# Designing a nanobody against a nucleotidyl transferase domain

The target is a polymerase nucleotidyl transferase domain-containing protein from an Actinomycetes bacterium, and the sequence used here may be just one domain of it.

Target sequence: MDAAIVVGLQKAKAAFPGADLIVFGSQARGSLRPGSDLDVCALFPTLTKDAFELAYDVSTEIHRHLDLALDVVVCDRQQFNARSQETWTLEYQIRAEGVIV

Its binding site spans strands, helices and loops, mixing hydrophobic side chains with charged and polar ones. The binder is a 119-residue nanobody (VHH) with three variable loops, CDR1 to CDR3.

Starting nanobody: EVQLVESGGGVVQPGGSLRLSCAASGSTSSMIAMAWYRQAPGKQRELVALILRAGSTNSADSVKGRFTISRVNAKDTVYLQMNSLRPEDTALYYCYMDSYYGTSTVDYWGQGTLVTVSS

All structures and binding effects here come from computation, not experiment. Residues are numbered sequentially along each chain rather than by an antibody scheme. Every mutation is in the nanobody, and each design is built on and compared with the baseline, the best design so far.

## 1. Leu52 to Met, Arg53 to Ser, Tyr96 to Ile

What happens when two CDR2 residues and one in CDR3 change together?

Prediction: The design is expected to be a weaker binder, and the starting nanobody remains the baseline.

In the baseline, Leu52 packs against the target's Phe24, Asp39 and Asp71, Arg53 lies against its Phe52, and Tyr96 hydrogen-bonds to its Arg83. Ser is much shorter than Arg, and Ile cannot form that hydrogen bond. The variant has no reliable binding position, however, and no single mutation can be blamed.

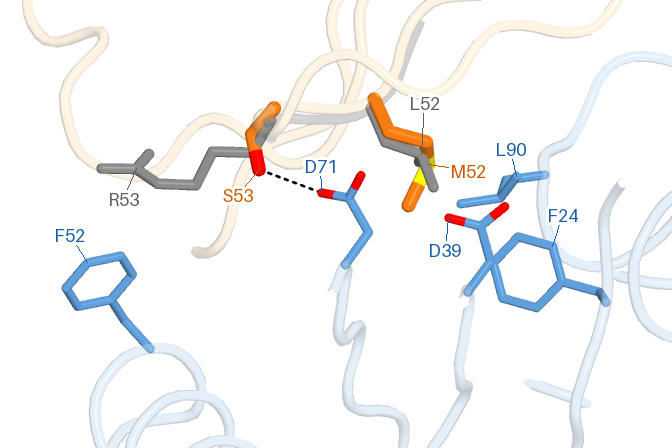
Leu52 to Met and Arg53 to Ser near the target's Phe24, Asp39, Phe52 and Asp71, with old side chains gray, new ones orange and target residues blue. Each close-up shows one of several predicted models, with close polar atoms joined by dashes; the text counts only contacts that most of the models share.

## 2. Tyr100 to Val

How does a small, branched side chain fare at this CDR3 position?

Prediction: It is predicted to bind far more weakly, so Tyr100 stays.

Tyr100 rests against the target's Ala51, Phe52, Ala55 and Val74 and hydrogen-bonds to the Val74 backbone. With Val, the complex cannot be modelled with confidence. Val has neither the ring's reach nor its hydroxyl, so it probably gives up both packing and polar anchoring.

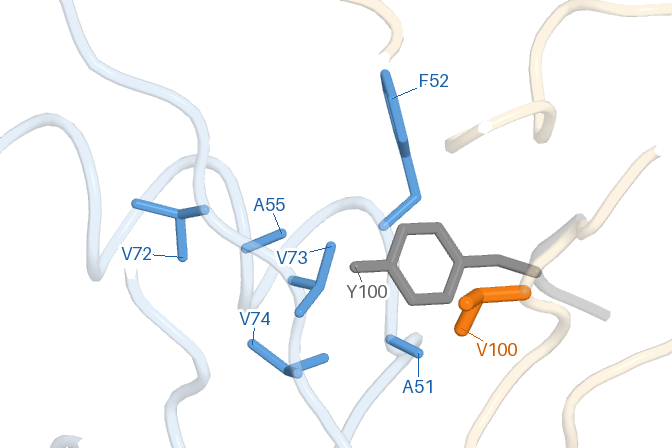
Tyr100 to Val, laid onto the earlier design's pose, beside the target's Ala51, Phe52, Ala55 and Val74.

## 3. Ser56 to Lys, Asn58 to Leu

What follows from putting a positive charge and a hydrophobic side chain into CDR2?

Prediction: The predicted effect is strongly negative, and both mutations are dropped.

Ser56 hydrogen-bonds to the target's Asp37 and Asp39, while Asn58 bonds to its Arg29. Lys might seem a natural partner for aspartates, but it may be too long for this spot, and Leu has no polar side-chain group. With the variant's placement uncertain, either could be responsible.

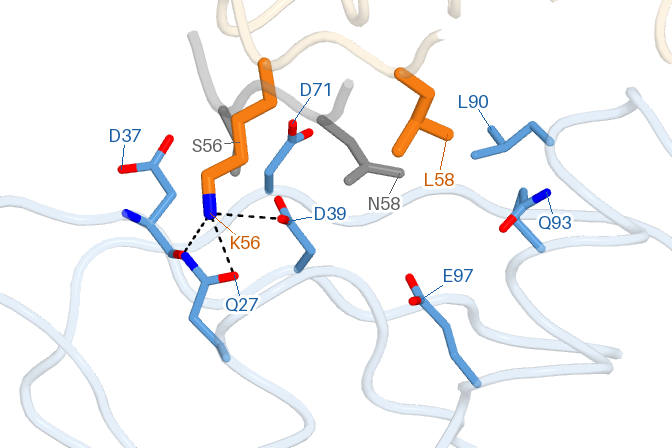
Ser56 to Lys and Asn58 to Leu, with the target's Asp37, Asp39, Asp71 and Gln93.

## 4. Ser30 to Gly, Met31 to Leu, Asp98 to Phe

What comes of pairing two CDR1 mutations with an aromatic ring in CDR3?

Prediction: This design is predicted to bind much more tightly and becomes the baseline, carrying all three mutations forward.

Asp98 sits close to the target's Glu91, where like charges repel. Phe removes that charge and packs against the target's Arg83, Leu90 and Glu91. Elsewhere, Ala54 gains packing on the target's Asp71. Ser30 only grazes the target's Phe52, and neither Gly30 nor either residue at position 31 makes lasting contact. Phe98 is therefore the likeliest contributor, although it is not tested alone.

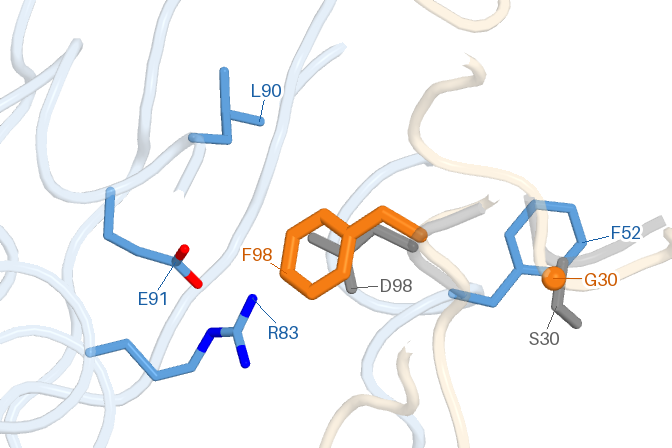
Asp98 to Phe and Ser30 to Gly, with the target's Phe52, Arg83, Leu90 and Glu91.

## 5. Asn58 to Tyr, Tyr100 to Val

What if CDR2 gains a tyrosine while CDR3 gives one up?

Prediction: A much weaker binder is expected, and the baseline stands.

The mutations replace Asn58, which bonds to the target's Arg29, and Tyr100, which bonds to its Val74 backbone. No dependable complex emerges. Val100 alone has a similar effect in design 2, so this result says little about Tyr58.

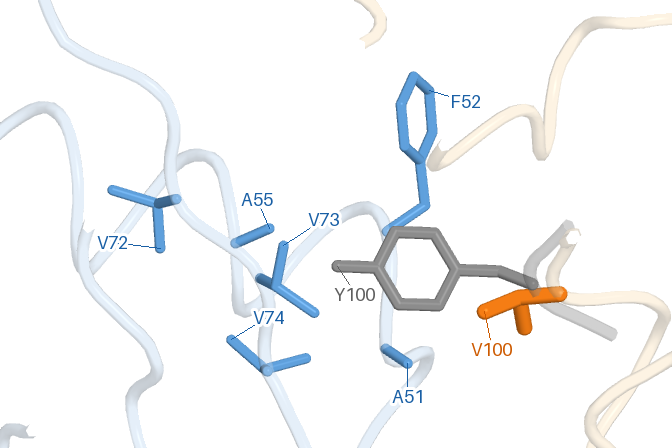
Tyr100 to Val, overlaid on the earlier design's pose, among the target's Ala51, Phe52, Val73 and Val74.

## 6. Ser104 to Gly

What is the effect of removing this small CDR3 side chain?

Prediction: The nanobody is predicted to bind more weakly, so Ser104 is retained.

Ser104 hydrogen-bonds to the target's Gln79, whereas Gly hardly reaches it. The lost bond plausibly explains the drop, and glycine's flexibility may also loosen the loop.

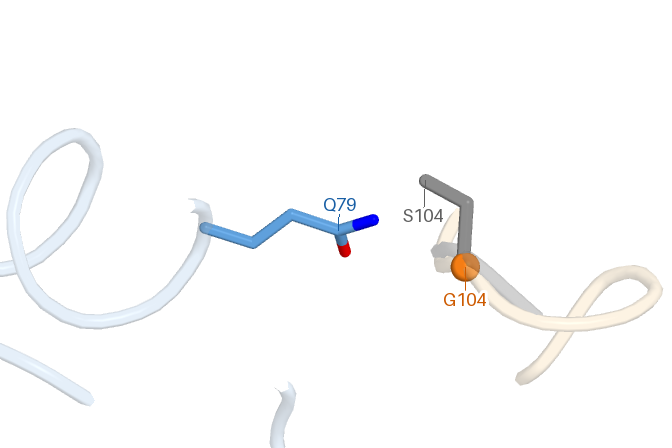
Ser104 to Gly next to the target's Gln79.

## 7. Ile32 to Leu, Ala54 to Val

How do two modest hydrophobic swaps in CDR1 and CDR2 play out?

Prediction: Their predicted effect is sharply negative, and neither is kept.

Ile32 packs on the target's Val73. Ala54 lies against its Asp71 and hydrogen-bonds to it through the backbone. Leu branches differently from Ile, and Val is bulkier than Ala, so either might spoil a close fit. The modelled arrangement is too uncertain to show which.

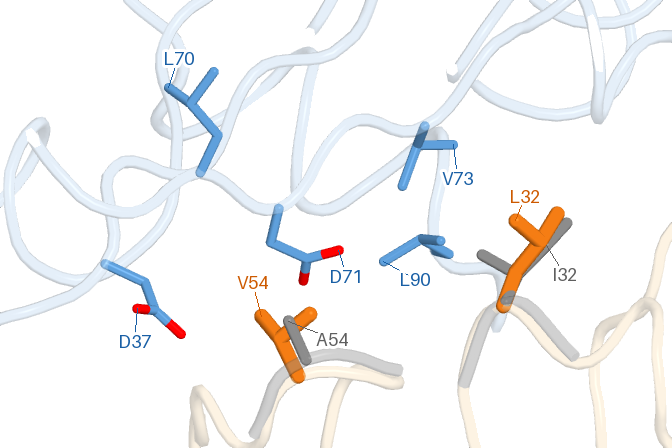
Ala54 to Val and Ile32 to Leu near the target's Leu70, Asp71 and Val73.

## 8. Gly55 to Asn, Tyr100 to Trp

What happens when a CDR2 residue and a CDR3 residue both grow?

Prediction: The design is expected to be a far weaker binder and is set aside.

Gly55 brushes the target's Asp37 and Asp71, where an added side chain might crowd the loop. Trp100 is still aromatic, but it is larger than Tyr and lacks the hydroxyl suited to the target's Val74 backbone. Both explanations are tentative, since the variant finds no convincing fit.

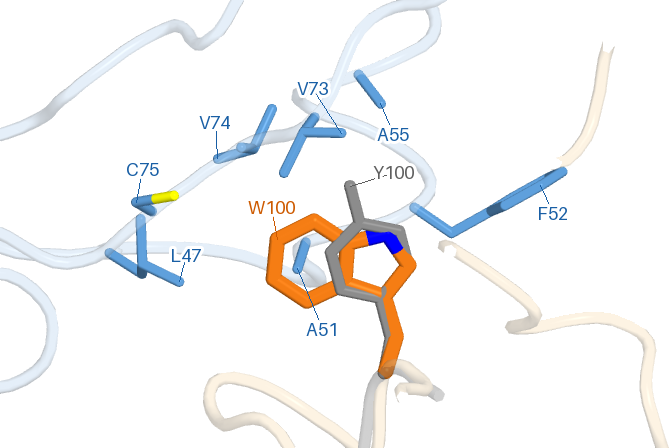
Tyr100 to Trp, with the target's Leu47, Ala51, Phe52, Ala55 and Val74.

## 9. Thr105 to Arg

How does a long, positively charged side chain do here in CDR3?

Prediction: It is predicted to bind much more weakly, leaving Thr105 in place.

Thr105 hydrogen-bonds to the target's Gln79. Arg makes backbone hydrogen bonds with the target's Gln79 and Arg83 and a salt bridge with its Glu91, but it also presses against the like-charged Arg83. Tyr100 picks up contacts, yet Phe98 loses its packing on the target's Arg83 and Glu91, and Ser56 loses its backbone bond to the target's Asp37. Repulsion and disturbed contacts seem to outweigh the new salt bridge.

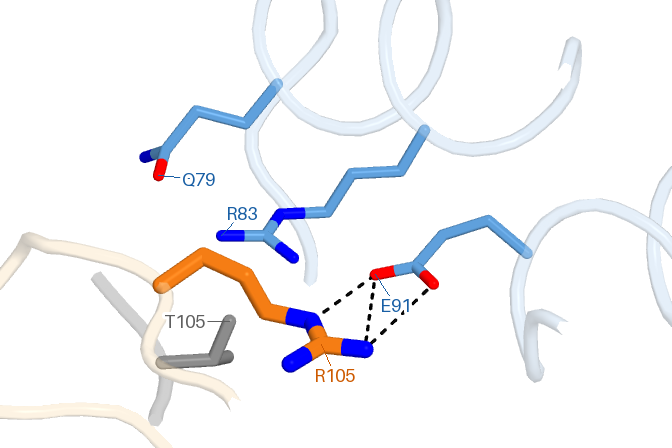
Thr105 to Arg among the target's Gln79, Arg83 and Glu91.

## 10. Leu50 to Phe, Gly55 to Asp, Tyr96 to Arg

What results from adding a ring and a negative charge to CDR2 and a positive charge to CDR3?

Prediction: The predicted effect is heavily negative, and the baseline is unchanged.

In this baseline, Leu50 packs on the target's Leu90 and Tyr96 on its Trp88. Asp55 would bring negative charge near the target's Asp37 and Asp71, and Arg96 positive charge near its Arg83. Repulsion is plausible, but without a trustworthy structure the three effects cannot be separated.

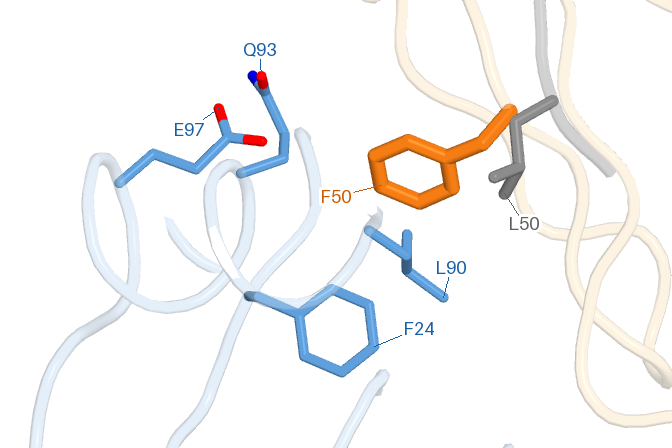
Leu50 to Phe near the target's Phe24, Leu90 and Gln93.

## 11. Ser99 to Thr

What does an extra methyl group do at this CDR3 position?

Prediction: The design is expected to be a stronger binder, and Thr99 enters the baseline.

Neither Ser99 nor Thr99 stays in contact with the target, so direct contacts do not explain the gain. Elsewhere, Arg53 acquires a backbone hydrogen bond to the target's Asp71. The branched Thr may steady the nanobody's loops, an indirect effect that remains an inference.

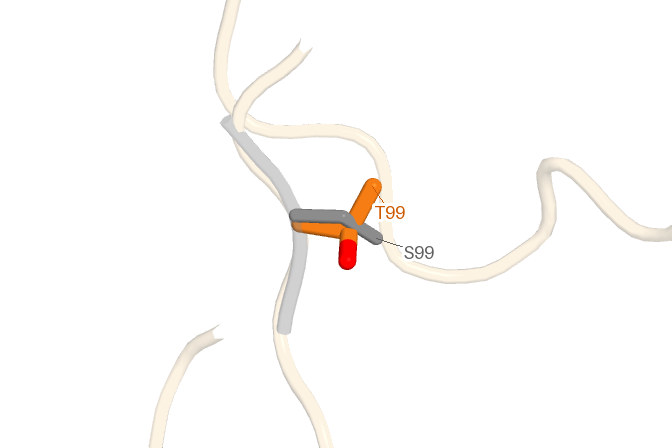
Ser99 to Thr, with no target residue close enough to be drawn.

## 12. Ala54 to Asn, Ser56 to Asn

How do two amide side chains in CDR2 suit the target's aspartates?

Prediction: This variant is predicted to bind far more weakly and is not carried forward.

Asn54 forms hydrogen bonds to the target's Asp37 and Asp39, and Asn56 keeps a bond to Asp39. However, the backbone bonds from nanobody residues 53 to 56 to the target's Asp71 all disappear, as does Leu52's packing there. The backbone bond from position 56 to the target's Asp37 goes too. The larger side chains appear to displace a backbone network worth more than the bonds they add.

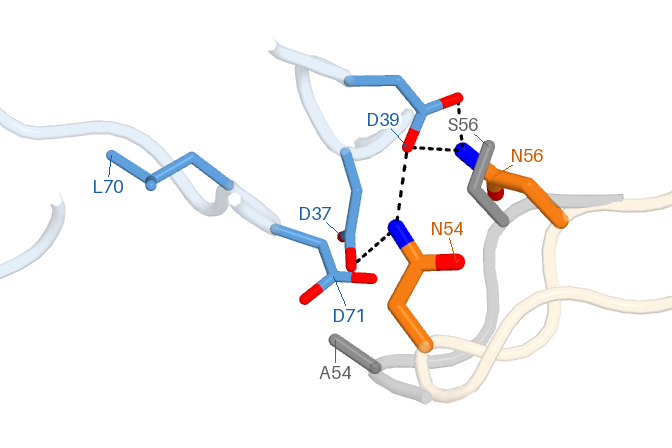
Ala54 to Asn and Ser56 to Asn beside the target's Asp37, Asp39 and Asp71.

## 13. Ala54 to Ile, Tyr100 to Ile, Thr103 to Asp

What do two isoleucines and an aspartate make of the interface?

Prediction: A much weaker binder is expected, so all three are discarded.

Ala54 sits against the target's Asp71, Tyr100 against its Ala51, Phe52, Ala55 and Val74, and Thr103 against its Leu47. The variant cannot be placed with any certainty. Design 2 makes the loss of Tyr100 a likely cause, although bulk at 54 or charge at 103 could contribute.

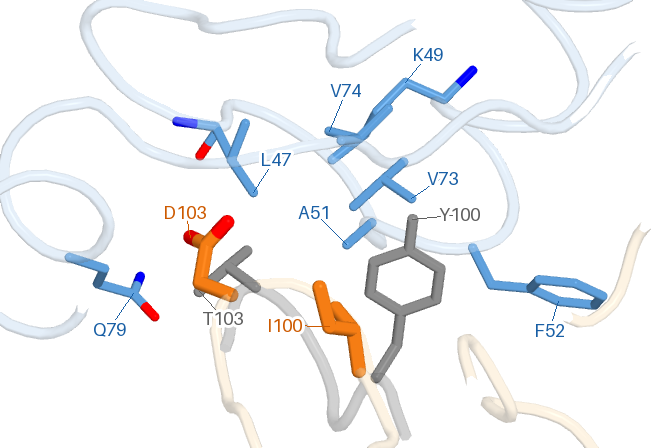
Tyr100 to Ile and Thr103 to Asp, laid onto the earlier design's pose, with the target's Leu47, Phe52, Val74 and Gln79.

## 14. Gly30 to Ser, Phe98 to Tyr

What happens when CDR1 regains its serine and the ring at 98 gains a hydroxyl?

Prediction: The design is predicted to bind more tightly, and both mutations join the baseline.

Tyr98 keeps Phe's packing on the target's Arg83, Leu90 and Glu91 and adds hydrogen bonds to Arg83 and Glu91. A hydroxyl suits this charged pair because it can both donate and accept. Ser30 packs on the target's Phe52, which Gly only skims, and Tyr96 regains its bond to the target's Arg83. The two mutations are not tested separately, so their shares are unknown.

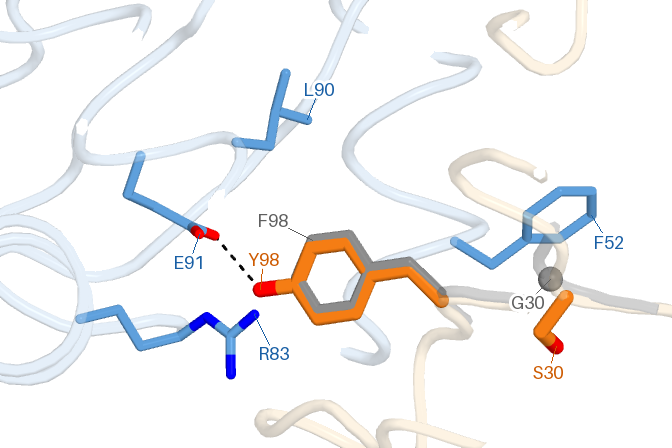
Phe98 to Tyr and Gly30 to Ser, with the target's Phe52, Arg83, Leu90 and Glu91.

## 15. Leu50 to Asp

How does an acidic side chain fare at this CDR2 position?

Prediction: The predicted effect is strongly negative, and Leu50 remains.

Leu50 makes hydrophobic contact with the target's Leu90, while the Asp variant has no well-defined binding mode. Asp probably sacrifices that packing and places a charge against a nonpolar surface.

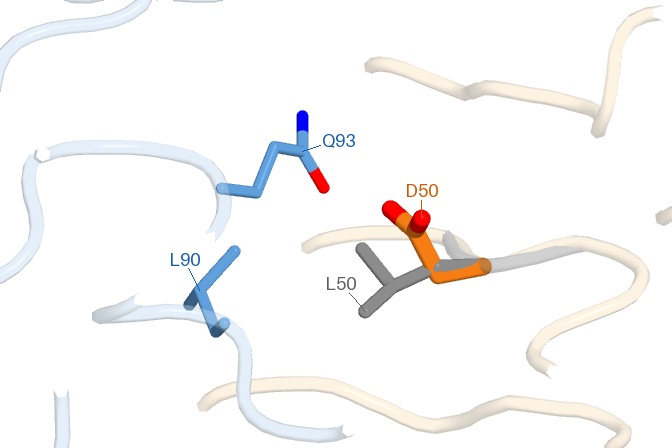
Leu50 to Asp, overlaid on the earlier design's pose, near the target's Leu90 and Gln93.

## 16. Asn58 to Arg

What does arginine do at this position in CDR2?

Prediction: Predicted binding is about the same, and the baseline keeps Asn58.

In the current baseline, Asn58 hydrogen-bonds to the target's Gln93. Arg preserves that bond, packs on Gln93 and forms a salt bridge with the target's Glu97, but it also approaches the target's Arg29. Attraction and repulsion may roughly cancel.

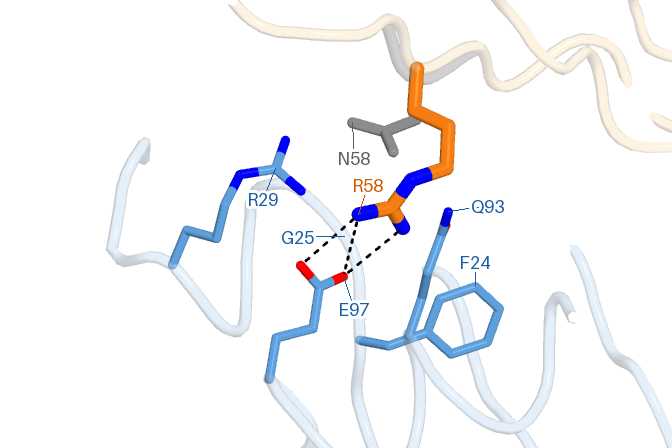
Asn58 to Arg among the target's Arg29, Gln93 and Glu97.

## 17. Ser30 to Asn

How does a somewhat larger polar residue do in CDR1?

Prediction: The predicted effect is essentially neutral, so Ser30 stays.

Ser30 packs on the target's Phe52, whereas Asn makes only glancing contact. That suggests this contact contributes little.

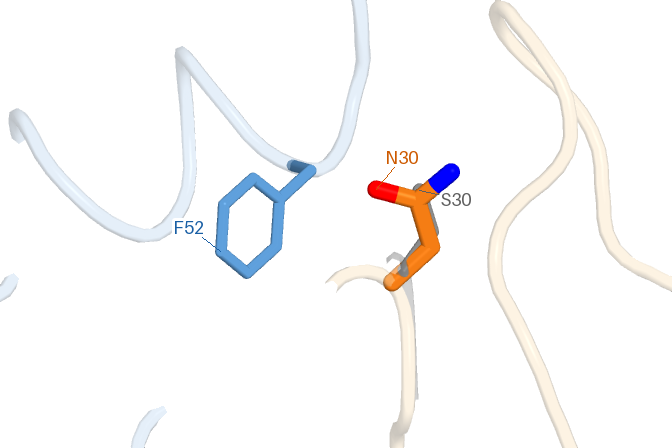
Ser30 to Asn beside the target's Phe52.

## The overall best design

Design 14 is the best and is predicted to bind much more tightly than the starting nanobody, with a confidently modelled interface. Its net mutations are Met31 to Leu, Asp98 to Tyr and Ser99 to Thr.

Final nanobody: EVQLVESGGGVVQPGGSLRLSCAASGSTSSLIAMAWYRQAPGKQRELVALILRAGSTNSADSVKGRFTISRVNAKDTVYLQMNSLRPEDTALYYCYMYTYYGTSTVDYWGQGTLVTVSS

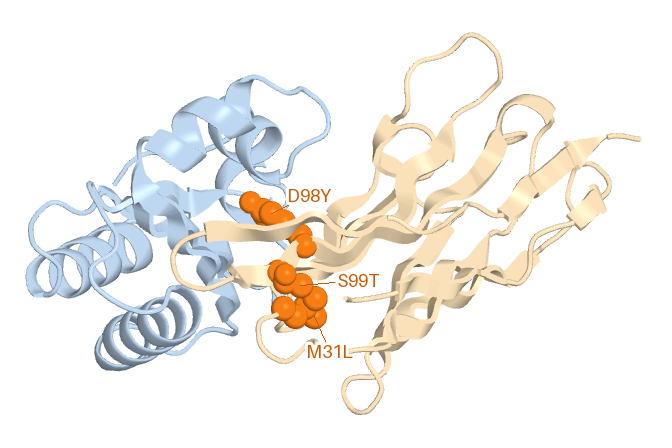
The whole final complex, with the target pale blue, the nanobody pale orange and side chains that differ from the start as orange spheres.

## What this target wants

In CDR3, the predictions favor Tyr100, which packs on the target's Ala51, Phe52 and Ala55 and bonds to its Val74 backbone. They favor an uncharged aromatic at 98 against the target's Arg83, Leu90 and Glu91, with Tyr in the best design. Small polar residues suit 104 and 105, near the target's Gln79, and Thr at 99 appears to help indirectly.

In CDR2, they favor hydrophobic Leu50 against the target's Leu90, and the compact Ala54, Gly55 and Ser56, whose backbone bonds to the target's Asp71. Position 58 accepts Asn or Arg, and CDR1 position 30 accepts Ser or Asn. The modelled interface also keeps Tyr37, Tyr96 and Trp109 around the target's Trp88, and a salt bridge from Asp107 to its Arg83.

The predictions argue against replacing Tyr100, putting Asp at 50, removing the side chain at 104 or placing Arg at 105. More tentatively, because these changes come in combinations, they disfavor negative charge at 98 and extra bulk at 54 to 56. On this target, a new hydrogen bond or salt bridge seems worthwhile only when the surrounding packing and backbone bonds survive.